User: What is the target, and where does the binder sit?

Reply: It is an ADF-H domain-containing protein from sordariomyceta. The site combines a helical face with neighboring strands and loops.

User: Here is the target: MSGLDTPDILAAYDDVRNDKKDTNWMLLSYAAAVGNKLTLTQTGTGGLGELVGALDDEQVQYGYVRIEYANDKESTRVKFVLIVWIGKNTKVMRKARVSVESGDVKKALQHHHLAITAEERSELKEDDLVKLLRKSGGADYNGGRG

And the starting minibinder: NRSSSEGLSGEEEEYIRREVEILLPLLYIYYLQFQARKGRSEENSEEYARIYMRRNEDKLREELIEELRQ

In silico complex, binder last:
């Protein structure tokens, strides 16, 4: 059991998607070095930059963040990004399982407009992600992608 | 036998061996996807991953075994 249906994870996922809540990111980390159980280790209100500061170079972690950006002078877009973080010092066993276990996370946190796998923090700059989000253009992504 | 392979039961040692055989194909996929994220073509990514796994199989098996014994 990966733990993705636990009440705290489900509540955080609801909070990040709720525009009336201040919470705008959450971070899932593995409970132990061996096994596939994920736990909610942090949430926050400081956006992508705060999430990126919480990432650990020794772990695989899964981030989920609400990003708001100007559509034009009078309107704002709200989009959600799923981040598969693979820290550069992650154990080989953990790297091996990412392809399968990230799929479970993508299904559990299925409402996202972009899924990105990153191994360096420089891959997670807000301006770059906003450019990708503008190119996608849609509110809904097909759920069948790996 | 942990000191030469003492300290592990036969059942525990067999579990580790089976797990390594599951993890090695997944490692191939990881290295394939790593190369694809760097912008290499699908063909070059597959070639790199295949060669890397062939050259490093013994080392990767040892690393996986050590990690699983933790």

How do they meet?

Reply: The binder's two helices lie against the target's helical residues V92, M93, K95, A96, R97, S99 and V100, with its I86, T117, K91 and E119 nearby. All structures and binding effects here are computed estimates, untested by experiment.

User: How do L23R, L26P and L27I affect binding?

Reply: Negatively, and strongly so, the prediction says. All lie in helix 1. R23 puts positive charge beside target R97, P26 only grazes target A96, and I27 loses target V92. The pose shifts, breaking binder E19's salt bridge to R97. Charge repulsion and a proline-strained helix are plausible causes.

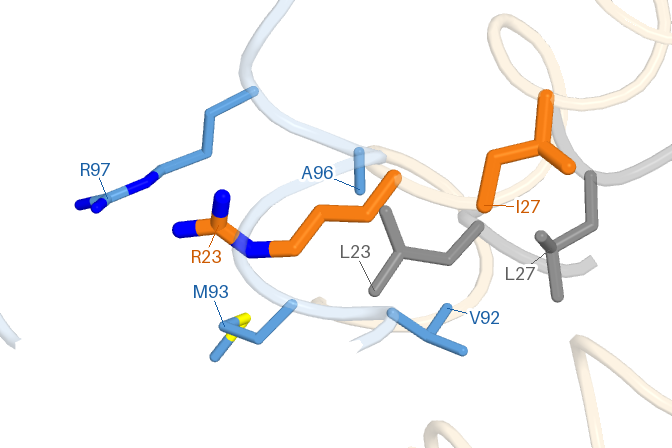
L23R and L27I near target V92, M93, A96 and R97, with old side chains gray, new ones orange and target residues blue. Dashes in these pictures mark polar contacts in a single prediction; a bond that most other predictions lack is treated as absent in the text.

User: Say I introduce F34R and L68A. What happens?

Reply: Predicted binding increases, making this the current lead. In helix 1, R34 still rests against target E119 and adds a salt bridge. In helix 2, A68 gives up leucine's contact with target M93. Pairing opposite charges may help, but neither swap is tested alone.

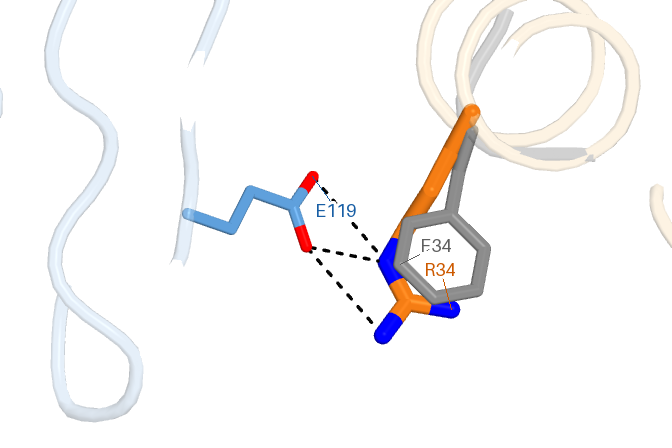
F34R beside target E119.

User: Briefly, how do R34Y and E63L change binding?

Reply: They erode predicted binding, so the lead stays. Y34 touches target E119 without the salt bridge. In helix 2, E63 hydrogen-bonds to the backbone of target V92 and M93, whereas leucine cannot and only brushes V92. Either lost polar contact could matter.

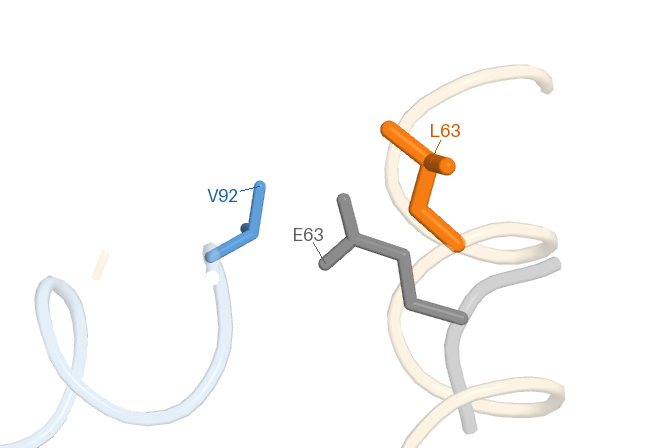
E63L beside target V92.

User: What is the effect of Q33D, R34Y and Y52Q?

Reply: Neutral, as predicted, and the lead stands. D33 loses a faint touch on target S99, and position 52 has no steady target contact either way. Y34 again gives up the salt bridge to target E119, which suggests that bridge is dispensable and E63L was the previous step's larger problem.

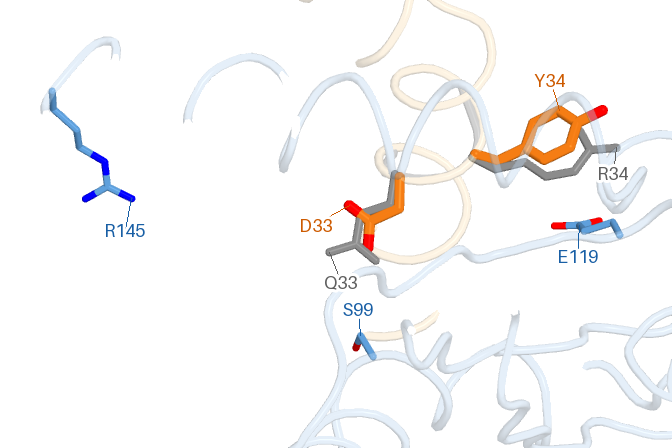
R34Y and Q33D with target S99, E119 and R145.

User: Suppose I make L26A and L27M. What happens?

Reply: Predicted binding falls sharply, so both are dropped. L26 packs against target A96, while the shorter alanine only skims that helix. M27 keeps leucine's contacts with target V92 and A96. Lost hydrophobic bulk at 26 is a likely cause, though methionine may also fit less well.

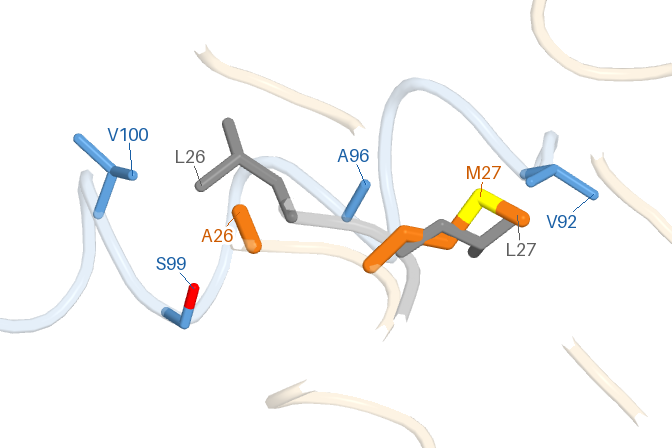
L27M and L26A facing target V92, A96, S99 and V100.

User: What do L60F and E66L do?

Reply: They badly erode modeled binding, and neither is kept. In helix 2, F60 touches target V92 and M93 as leucine does, but its rigid ring may be too bulky there. L66 also loses glutamate's salt bridge to target K91.

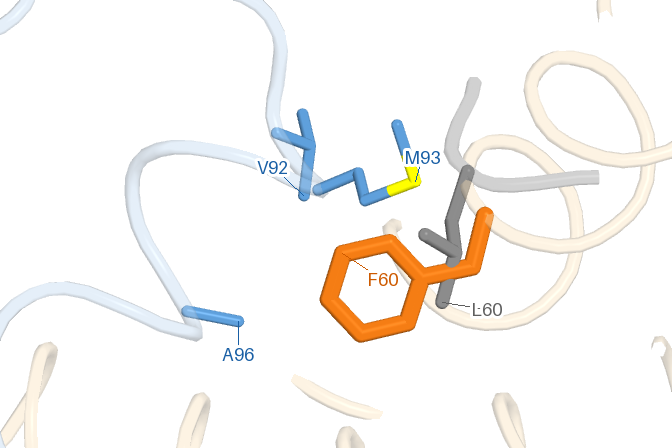
L60F near target V92, M93 and A96.

User: What is the effect of M53R, E67Q and A68L?

Reply: Negative in the prediction, leaving the lead unchanged. Q67 lies against the target's loop residue V34, as E67 does, and positions 53 and 68 have no steady target contact before or after. Binder N56 loses target V92 while other packing appears, so the contacts offer no clear explanation.

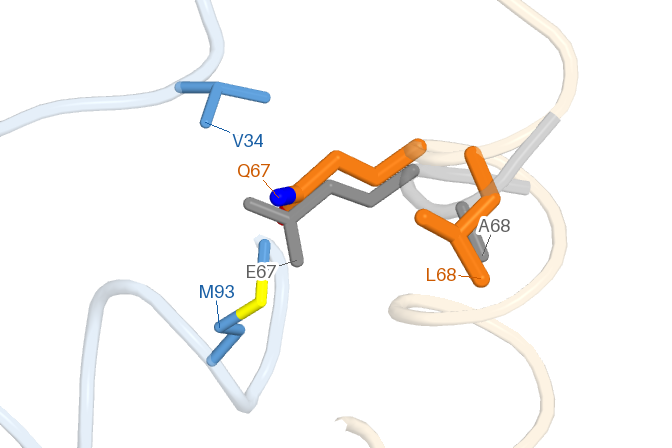
E67Q and A68L near target V34 and M93.

User: If I introduce Q33D, R37L and E66Y, what happens?

Reply: Predicted binding stays put, as does the lead. D33 gains a hydrogen bond to target S99. L37 trades target T117 and the E119 salt bridge for packing on target N142, and binder Y30 loses its hydrogen bond to E119. Gains may offset losses. Y66 also forfeits the bridge to target K91, which casts suspicion on L60F in the earlier step.

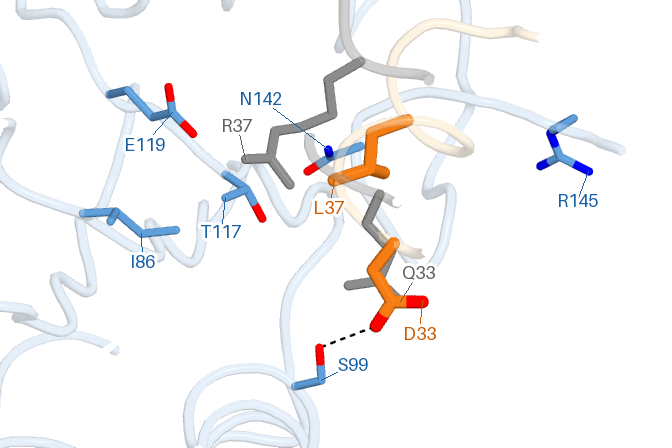
R37L and Q33D with target I86, S99, T117, E119, N142 and R145.

User: Briefly, how do L32F, D58N and E67Q change binding?

Reply: They boost predicted binding, and this becomes the current lead. Positions 32 and 58 have no steady target contact, and Q67 keeps the touch on target V34. The contacts don't explain the gain, and E67Q also appeared in a weaker design, so it cannot take the credit.

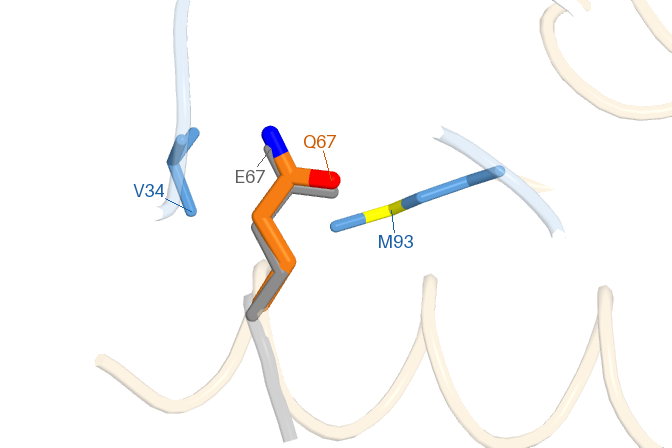
E67Q near target V34 and M93.

User: What is the effect of E19Q, N44E and K59Q?

Reply: Neutral, by prediction, so the lead holds. Q19 replaces the salt bridge to target R97 with a hydrogen bond, Q59 rests on target V92 as lysine does, and position 44 stays out of contact. An uncharged polar partner seems able to serve R97.

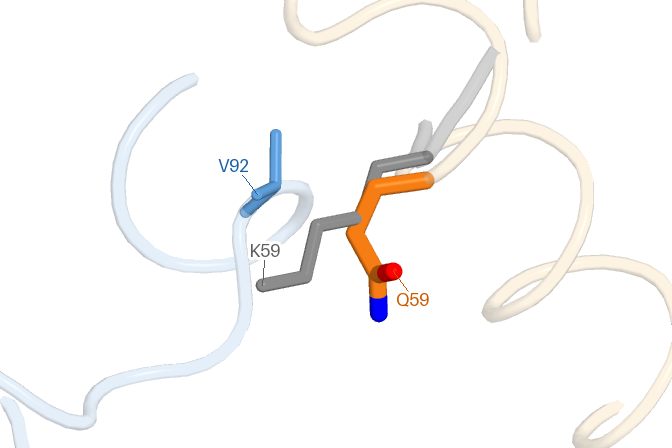
K59Q beside target V92.

User: Say I make L27S and E63Q. What happens?

Reply: Predicted binding decreases steeply, and both are discarded. Small, polar S27 loses target V92 and scarcely reaches target A96. Q63 keeps the backbone hydrogen bonds, though it stops packing on V92. Stripping hydrophobic cover from that patch probably matters most, but glutamate's charge may count too.

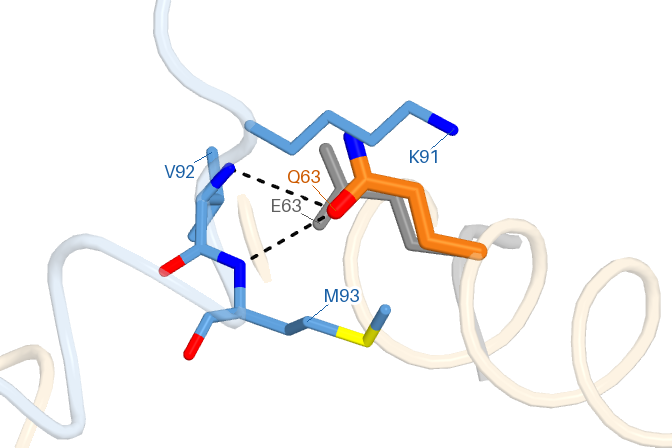
E63Q with target K91, V92 and M93.

User: What do L27V, E63M and L64A do?

Reply: They severely erode modeled binding, so the lead stays. The shorter V27 reaches target V92 but loses target A96. M63 packs on target K91 and M93 without the backbone hydrogen bonds. Position 64 only grazes M93 either way, making the other swaps likelier causes.

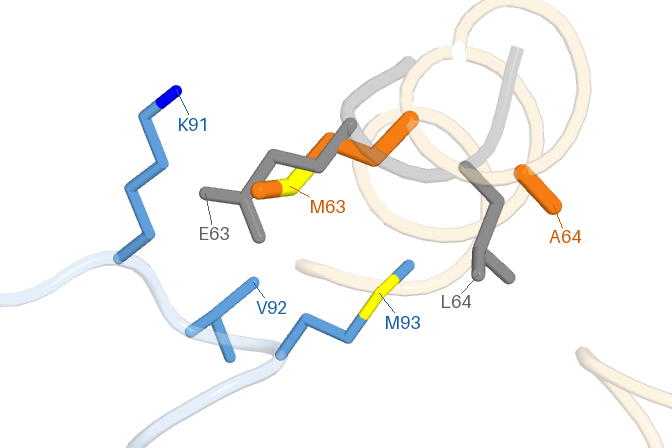
E63M and L64A near target K91, V92 and M93.

User: What is the effect of E19Q and Y28A?

Reply: Negative, as modeled, and neither is kept. This time Q19 has no steady contact with target R97, while position 28 has no steady target contact as either residue. Glutamine may hold R97 less reliably than glutamate, or Y28 may support the binder's fold.

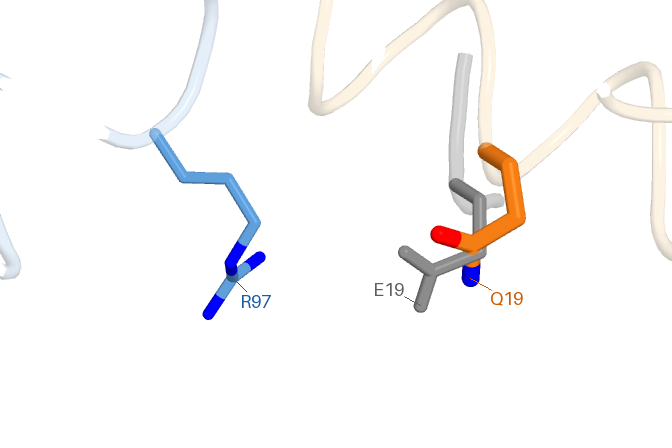
E19Q beside target R97.

User: Suppose I introduce Y30Q, K59R and E63K. What happens?

Reply: Predicted binding drops heavily, and the lead remains. The complex cannot be placed with confidence, so the new contacts are unknown. The swaps remove a ring that packs on target I86, K95 and E119, alter a contact with target V92, and reverse a charge beside target K91. Losing the ring and adding repulsion could both hurt.

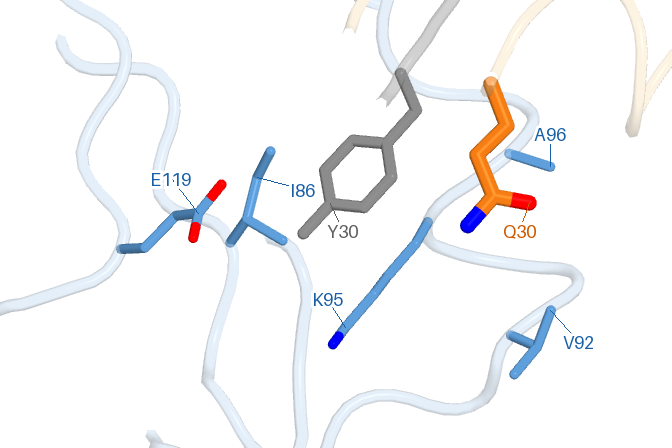
Y30Q with target I86, V92, K95, A96 and E119.

User: Briefly, how do E13K, Y28A and Q33N change binding?

Reply: They leave predicted binding about as is, with no change of lead. Positions 13 and 28 stay out of steady contact, and N33 brushes target S99 as glutamine does. With Y28A tolerated here, the earlier decline more likely reflects losing target R97.

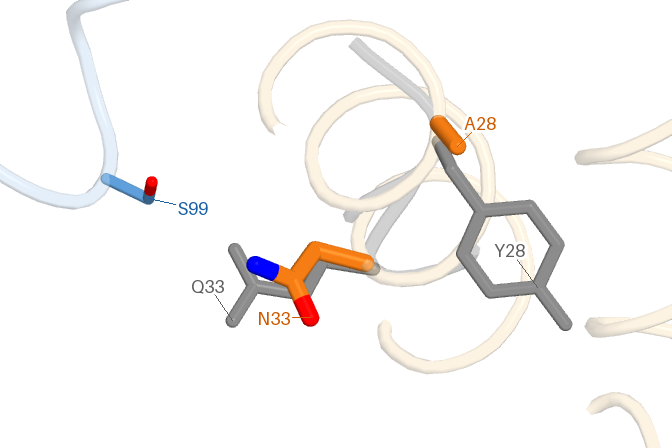
Q33N and Y28A with target S99.

User: What is the effect of E19M and R37A?

Reply: Negative, the prediction says, so both are dropped. Nonpolar M19 loses the salt bridge to target R97, and A37 loses target T117 and the bridge to target E119. Unlike leucine earlier, alanine finds no replacement contact. Either loss could contribute.

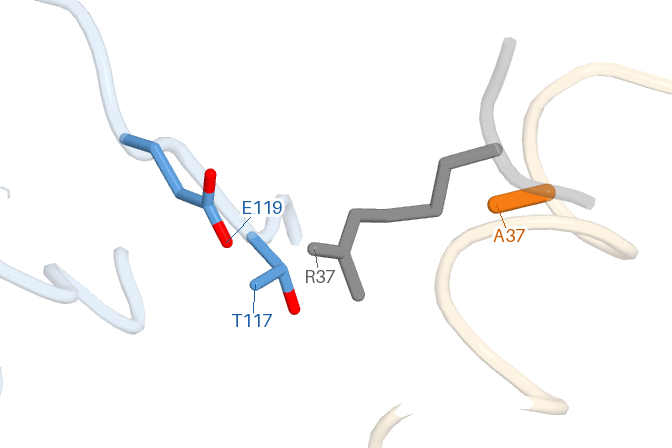
R37A near target T117 and E119.

User: If I make E13K and K59Q, what happens?

Reply: Predicted binding stays put, and the lead is retained. Position 13 remains out of contact, and Q59 again lies against target V92. That contact apparently needs no positive charge.

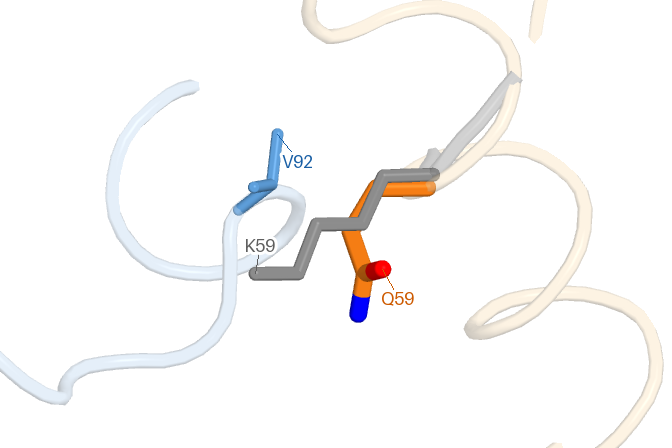
K59Q next to target V92.

User: Which design comes out best overall?

Reply: The one carrying F34R, L68A, L32F, D58N and E67Q, whose interface is confidently modeled and predicted to bind better than the start: NRSSSEGLSGEEEEYIRREVEILLPLLYIYYFQRQARKGRSEENSEEYARIYMRRNENKLREELIEQARQ

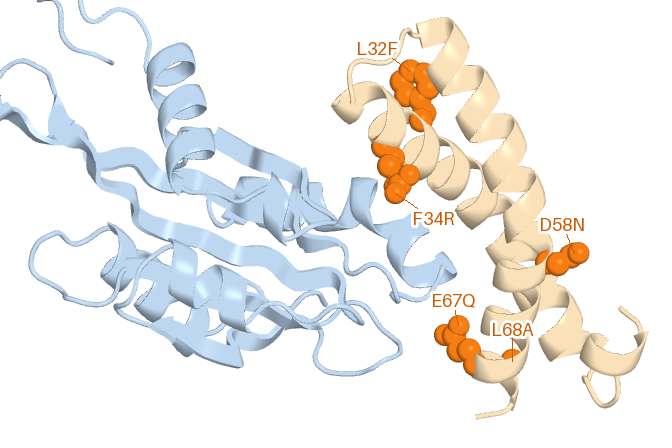
The final complex, with the target pale blue, the binder pale orange and side chains that differ from the start as orange spheres.

User: What does this target want from a binder?

Reply: The predictions favor leucines at binder positions 23, 26, 27 and 60, covering the hydrophobic patch around target V92, M93 and A96. They also favor E63 hydrogen-bonding to the backbone of target V92 and M93, and Y30 spanning target I86, K95 and E119.

At the edges, they favor a partner for target R97 at binder position 19, preferably glutamate. Binder R34 and R37 complement target E119, although each can be replaced in some combinations. Positions 13, 33 and 59 look tolerant.

Since the swaps come in groups, individual blame is an inference. Still, the predictions argue against smaller or bulkier replacements for the central leucines, proline within helix 1, nonpolar residues at 63, and positive charge facing target R97 or K91.